# Nanobody side chains against a mixed-charge helix on a RusA-family nuclease

The target is a RusA family crossover junction endodeoxyribonuclease from Burkholderiaceae, possibly a single domain of it. The binder is a nanobody (VHH). Residues are numbered sequentially along each chain, not by an antibody scheme.

Target sequence: MTLTAIRFVVPGQPVAKGRARARLSRTREGRDFIQQYTPADTRAYERSVAFEAKIAMERRTPITGALVLIVHAYFGIPASWPQWKQREARSGLVVPTGRPDWDNIGKICSDAMNKVVYRDDSAIVDACVRKRFSRDPRIEIEVRTLNPLRREEPELLDENMVSET

Starting nanobody: QVQLQESGGGLVQAGGSLRLSCVASGRNISDDIVVWFRQAPGKERKFVAAIGEIYKRYAESVKGRFTISRDNAKNTVHLQMNSLKPEDTAVYYCHSFDLEDGEDYWGKGTQVTVSS

Predicted complex (target, then binder):
Amino acid sequence: MTLTAIRFVVPGQPVAKGRARARLSRTREGRDFIQQYTPADTRAYERSVAFEAKIAMERRTPITGALVLIVHAYFGIPASWPQWKQREARSGLVVPTGRPDWDNIGKICSDAMNKVVYRDDSAIVDACVRKRFSRDPRIEIEVRTLNPLRREEPELLDENMVSET
Amino acid sequence: QVQLQESGGGLVQAGGSLRLSCVASGRNISDDIVVWFRQAPGKERKFVAAIGEIYKRYAESVKGRFTISRDNAKNTVHLQMNSLKPEDTAVYYCHSFDLEDGEDYWGKGTQVTVSS
Repeated sequence: MTLTAIRFVVPGQPVAKGRARARLSRTREGRDFIQQYTPADTRAYERSVAFEAKIAMERRTPITGALVLIVHAYFGIPASWPQWKQREARSGLVVPTGRPDWDNIGKICSDAMNKVVYRDDSAIVDACVRKRFSRDPRIEIEVRTLNPLRREEPELLDENMVSET
Repeated sequence: QVQLQESGGGLVQAGGSLRLSCVASGRNISDDIVVWFRQAPGKERKFVAAIGEIYKRYAESVKGRFTISRDNAKNTVHLQMNSLKPEDTAVYYCHSFDLEDGEDYWGKGTQVTVSS
């Protein structure tokens, strides 16, 4: 049974990949080096994405081959906004143009799915990230295989497949 | 060597309760996603409940009756099963997923039998 797509929702306000931070650390031999680390709120969100992804994958192994990633990030509508702006946010006339940036939202989602949905996010060859407002803040994620039916090469048999036919 | 050992299964009357335990040895599972699956005779393994660091998820058929919990001090995950029904009869498997390595670990299962 070949999995061609999964879809799942991560509830809550979308979080973007935080900038890696650095601190000076020291080896036991006394040599200084730069240590990189991920902020705690980014790690917590990545784990929530991984949890929802694992549940959506059930018992399946990671998908192989070229993949398409589609992310819809729905941000909460600020309660401080005037009613007309809240109405326009609900209808999509007003869209989130502030932080977090679309690419960082995509990155936290794709990083979180490594070794869960796919071995490595290098398999993602097409990606779409959309930012919208909603009364129900969440991220909706879809990962699907790229359609290989557009190949125009003939089907080839190897010697092992020929012996089975 | 990593091992998961399930316990707490047995025979119980409908409406009764059981508490399953999954104890891990050989590695710390406190950061893993731990999932209970069950397999009824002649059927595929089906999802029952999952627990991550913070989040929990239940199959619709067990919501309100089953509770998953974690005791990290004992490297153990529990499944409290209340209001048991004959259709809950199955072998229950503990599955731990290592987010760092992408490795899966499975227990050998514990039988739960619910009589009418």

The site is a chemical patchwork. Target helices present the basic residues R47 and K54, the acid E52, and the greasy side chains of F51 and I55. Loops add E58, R59, K115 and V116. A binder has to cover the greasy patches while placing each charge opposite its partner. In the starting model, CDR2 lies over F51 and its neighbors, while CDR3 reaches toward K54, K115 and V116.

Every structure and every outcome below is computed, not measured; the effects are what a prediction model expects, and real binding may differ. Each variant is compared with the parent sequence, meaning the best design so far.

## 1. G102->E with D104->E

Both mutations are in CDR3. In the parent sequence, G102 makes only slight contact with the target's K115, while D104 forms a salt bridge with the target's K54.

The calculation strongly disfavors this variant, and the parent sequence stays. The model no longer settles on a reliable placement, so there are no new contacts to read. D104->E keeps its negative charge, so charge alone does not explain the loss. The added length of the two side chains may disturb the loop, but the pair cannot be separated here.

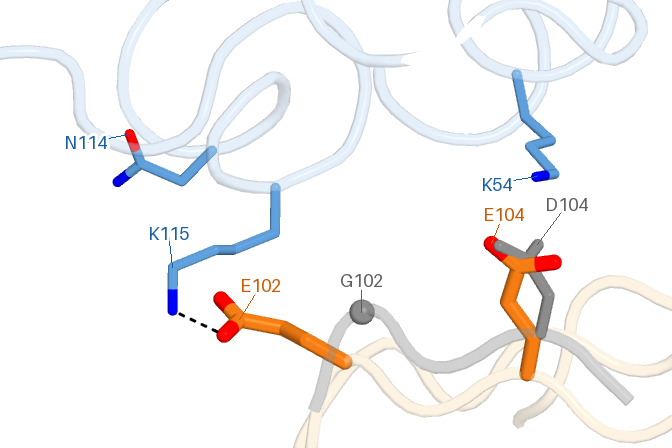
G102->E and D104->E near the target's K54, N114 and K115, with the old side chains gray, the new ones orange and the target's residues blue. Throughout, dashed lines are the polar contacts of just the one model drawn; only those that persist from model to model count as bonds in the text.

## 2. R57->H

R57, in CDR2, lies against the target's F51 and forms a salt bridge with the target's E52.

The variant is predicted to bind worse, and R57 is retained. H57 still packs on F51 and also reaches I55, but the salt bridge with E52 is gone. Elsewhere, the binder's D31 loses its salt bridge with the target's R47. Histidine is mostly uncharged at neutral pH, so a weaker answer to E52 is the likely cost.

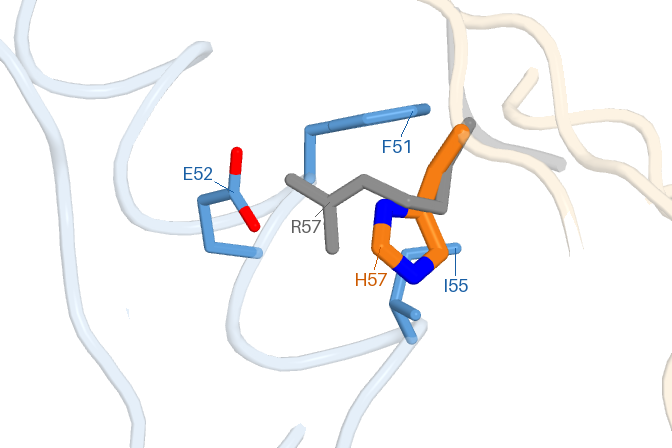
R57->H beside the target's F51, E52 and I55.

## 3. F97->E

F97 sits in CDR3, where its ring packs against the target's K54 and V116.

This mutation is predicted to weaken binding by a large margin, so F97 remains. No dependable pose emerges. An acid near K54 and K115 might look attractive, so charge does not account for the result. A likelier cost is the loss of a ring that can cover V116.

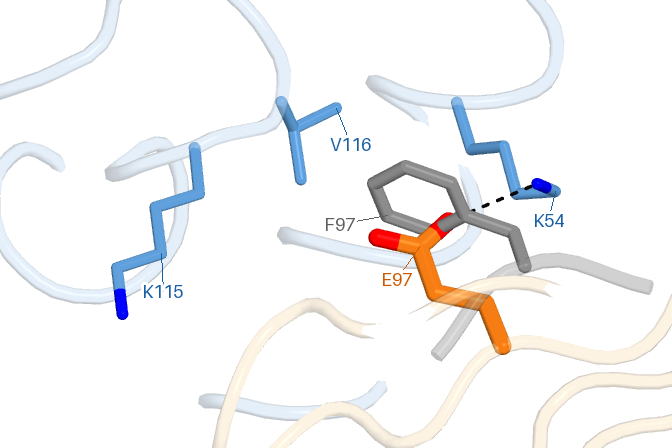
F97->E beside the target's K54, K115 and V116.

## 4. F97->H

The same CDR3 position is changed again, starting from the same F97 contacts with the target's K54 and V116.

The modelled interaction gets stronger, and H97 is carried forward into the parent sequence. H97 still packs on K54 and V116, and its side chain adds a hydrogen bond to the backbone of K115. Histidine is both aromatic and polar, which probably lets it keep the packing while gaining the polar contact.

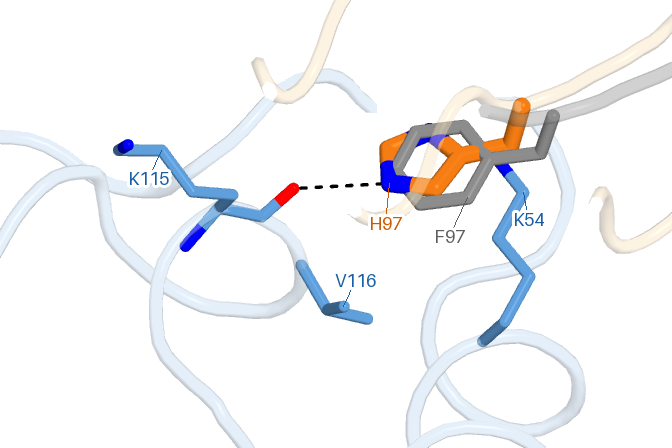
F97->H beside the target's K54, K115 and V116.

## 5. I33->V with H95->G

I33, in CDR1, packs on the target's F51 and K54. H95, in CDR3, both packs on K54 and hydrogen-bonds to it.

The calculation disfavors the pair heavily, and neither mutation is kept. The predicted complex loses its definition, leaving no contacts to compare. Both mutations remove bulk, and glycine also removes every side-chain contact at position 95, so the site is probably left underfilled. The share owed to each mutation is unknown.

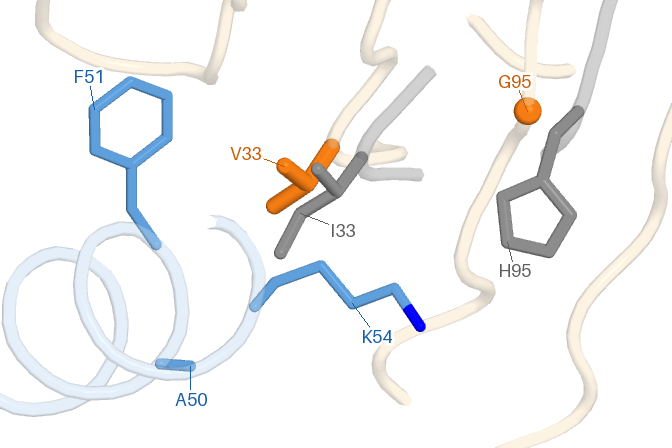
I33->V and H95->G near the target's A50, F51 and K54.

## 6. E53->Q with G102->L

In this parent sequence, E53 of CDR2 only grazes the target's R47, and G102 of CDR3 lies at the edge of K115 and R119.

Predicted binding falls sharply, and both original residues stay. The model offers no trustworthy arrangement for the variant. Glutamine gives up the negative charge facing R47, and leucine puts a greasy side chain near two basic residues. Either could plausibly hurt, and this variant does not tell them apart.

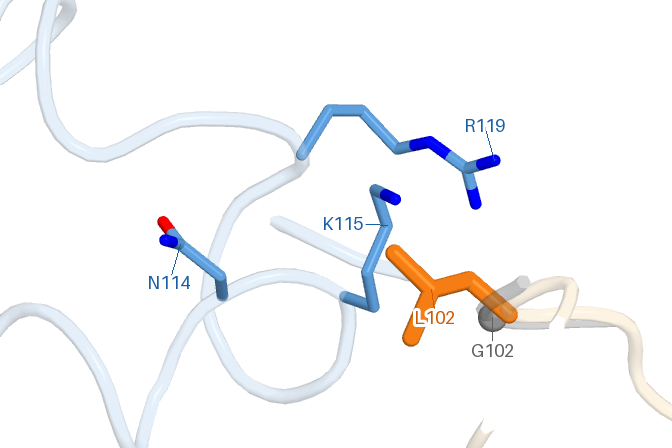
G102->L laid onto the earlier design's pose, near the target's N114, K115 and R119.

## 7. Y55->V with H95->W

Y55, in CDR2, packs on the target's S48 and F51. H95, in CDR3, packs on K54 and hydrogen-bonds to it.

The calculation sees essentially no difference, so the parent sequence is unchanged. V55 keeps F51 but loses S48. W95 packs on K54, E58 and R59. The binder's H97 gains a hydrogen bond to K54, while its F47 loses its packing on I55. These gains and losses may simply offset one another.

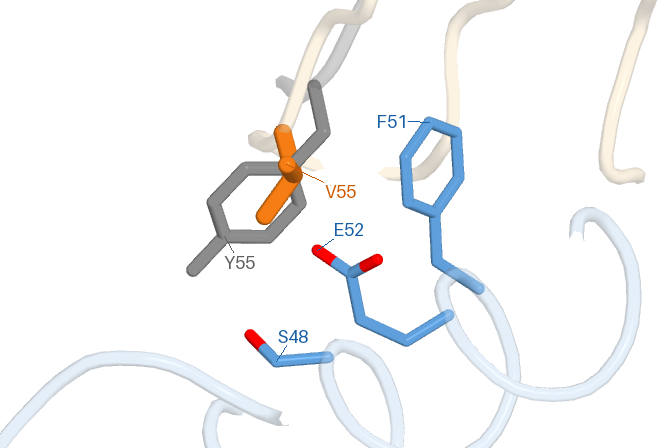
Y55->V near the target's S48, F51 and E52.

## 8. I51->Y with R57->H

Both mutations are in CDR2. I51 makes marginal contact with the target's F51. R57 packs on F51 and I55 and forms a salt bridge with E52.

This combination is predicted to bind far worse, and it is set aside. Its pose is too uncertain to interpret. R57->H alone is also disfavored, though less severely and in the earlier parent sequence. The larger I51->Y side chain may therefore add to the damage, but it is not tested by itself.

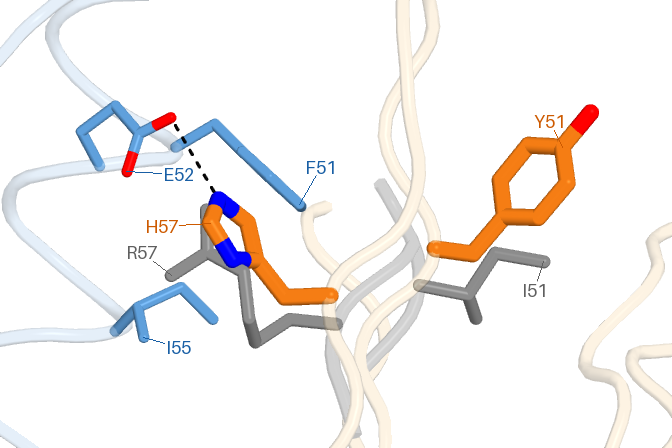
I51->Y and R57->H near the target's F51, E52 and I55.

## 9. K56->I

K56 is a CDR2 residue at the margin of the interface, just touching the target's F51.

Predicted binding is practically unchanged, and K56 stays. I56 has the same marginal contact with F51. A side chain so little involved probably has little influence, whether charged or greasy.

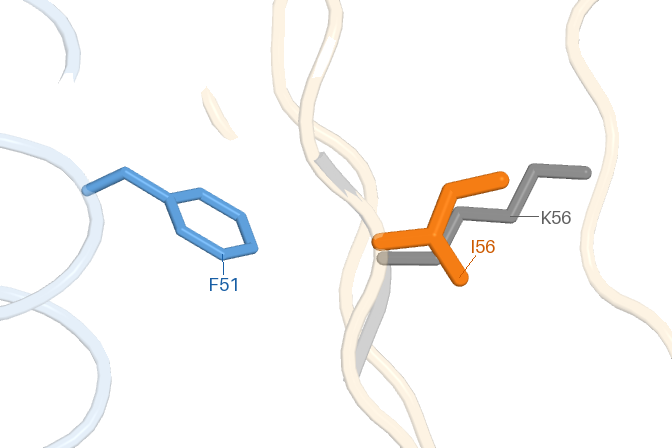
K56->I near the target's F51.

## 10. R57->F

R57 again starts with packing on the target's F51 and I55 and a salt bridge with E52.

The modelled interaction becomes much weaker, and R57 is kept. No confident placement is available. Phenylalanine could in principle suit the greasy neighbors, but it has no positive charge to offer E52, which is the likeliest reason for the loss.

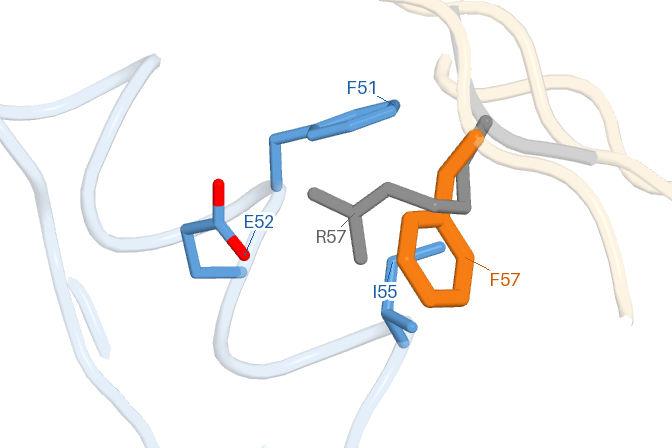
R57->F beside the target's F51, E52 and I55.

## 11. E100->Y

E100, in CDR3, has only a light contact with the target's K115.

The calculation neither favors nor disfavors the change to a meaningful degree, and E100 remains. Y100 touches K115 just as lightly. The side chain here seems to contribute little, so swapping an acid for an aromatic ring has little to alter.

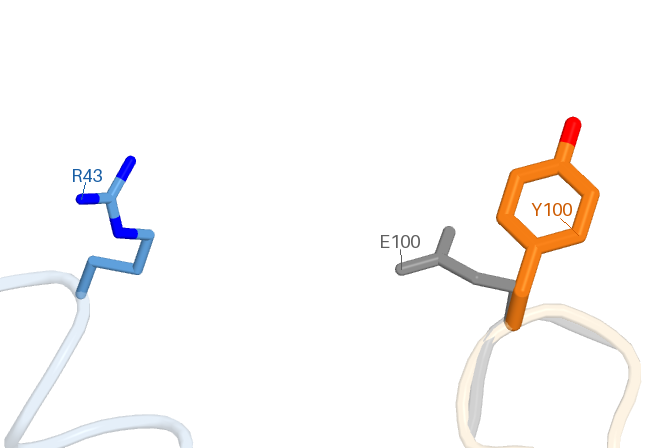
E100->Y near the target's R43.

## 12. I33->V

Here the CDR1 mutation is made alone. I33 packs on the target's F51 and K54.

The variant is predicted to bind worse, and I33 stays. V33 touches the same two residues, so the contact list itself does not explain the drop. Valine is slightly smaller than isoleucine and may fill the space less well. The loss is milder than when H95->G accompanies it, which suggests, without proving, that the glycine also does harm.

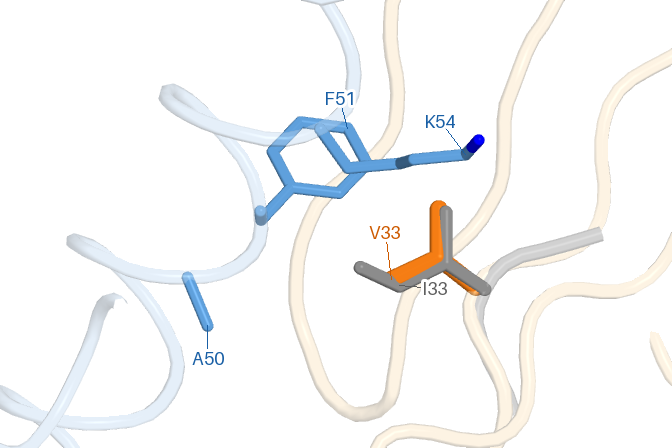
I33->V near the target's A50, F51 and K54.

## 13. H97->W

H97 packs on the target's K54 and V116, and its side chain hydrogen-bonds to the backbone of K115.

The calculation disfavors tryptophan by a wide margin, and H97 is retained. The model finds no reliable pose. Since the smaller rings of phenylalanine and histidine are both accommodated here, tryptophan's extra bulk is the probable problem.

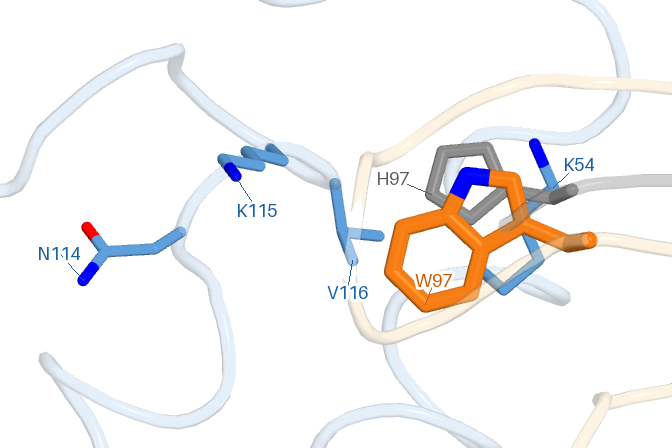
H97->W near the target's K54, N114, K115 and V116.

## 14. G52->L with R57->K

Both mutations are in CDR2. G52 just brushes the target's F51, while R57 packs on F51 and I55 and forms a salt bridge with E52.

The pair is predicted to strengthen binding, and both mutations enter the parent sequence. L52 now packs on R47 and F51. K57 keeps every contact listed for R57, including the salt bridge. The new greasy contact from leucine is a plausible source of the gain, but the mutations arrive together and the credit cannot be divided.

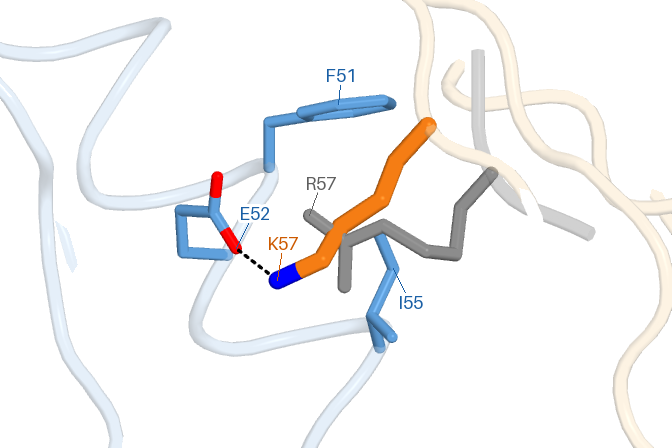
R57->K beside the target's F51, E52 and I55.

## 15. E53->D

In the current parent sequence, E53 of CDR2 packs on the target's R47 and forms a salt bridge with it.

The calculation favors this variant, and D53 is carried forward. The salt bridge with R47 persists, while the packing is no longer listed. The contacts therefore do not explain the gain. One possibility is that the shorter acid holds the same charge with less flexibility.

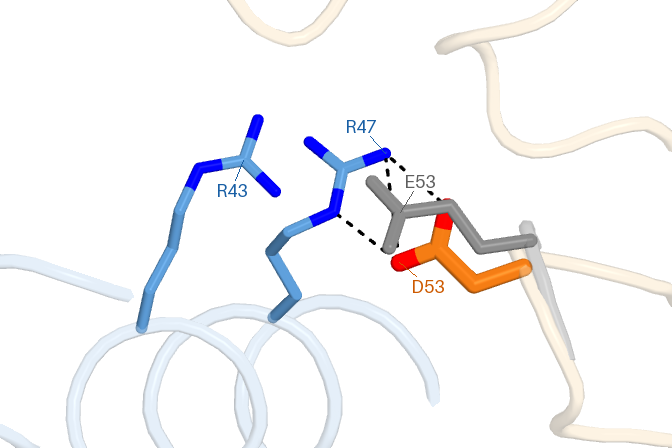
E53->D near the target's R43 and R47.

## The final design

The best sequence carries F97->H, G52->L, R57->K and E53->D. Its binding is predicted to be far better than that of the starting nanobody, and its modelled interface is confident.

Final nanobody: QVQLQESGGGLVQAGGSLRLSCVASGRNISDDIVVWFRQAPGKERKFVAAILDIYKKYAESVKGRFTISRDNAKNTVHLQMNSLKPEDTAVYYCHSHDLEDGEDYWGKGTQVTVSS

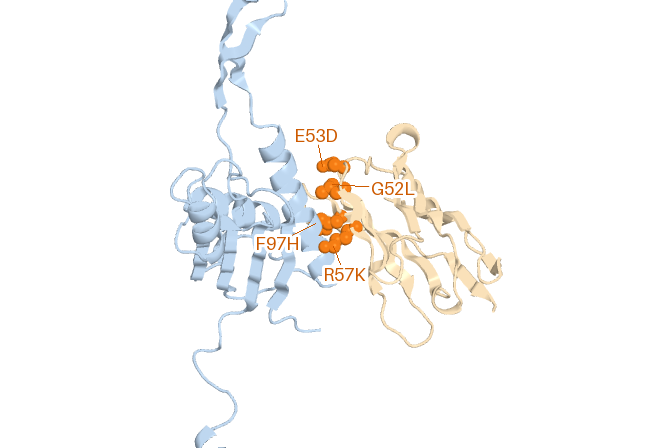
The whole final complex, with the target pale blue, the binder pale orange and the side chains that differ from the start shown as orange spheres.

## What this target wants from a binder

The predictions favor a binder that matches charges around a greasy center. At position 57, a positive side chain suits the target's E52 while lying along F51 and I55. Arginine and lysine both keep that salt bridge; histidine and phenylalanine are disfavored.

Acids belong opposite R47. D31 and D53 fill that role in the final model, and aspartate is favored over glutamate at 53. Glutamine there fails only in company with G102->L, so its own effect is unclear.

Position 97 calls for a medium-sized aromatic ring, best when it can also hydrogen-bond, as histidine does to the K115 backbone. Glutamate and tryptophan are to be avoided. Position 33 prefers isoleucine to valine over F51 and K54. Leucine at 52 is promising, though tested only alongside R57->K.

In CDR3, H95 and D104 both engage K54 in the final model. Changes at 95, 102 and 104 are tested only in pairs, so caution is wiser than a firm rule. Positions 56 and 100 tolerate the substitutions tried and offer little leverage through their side chains.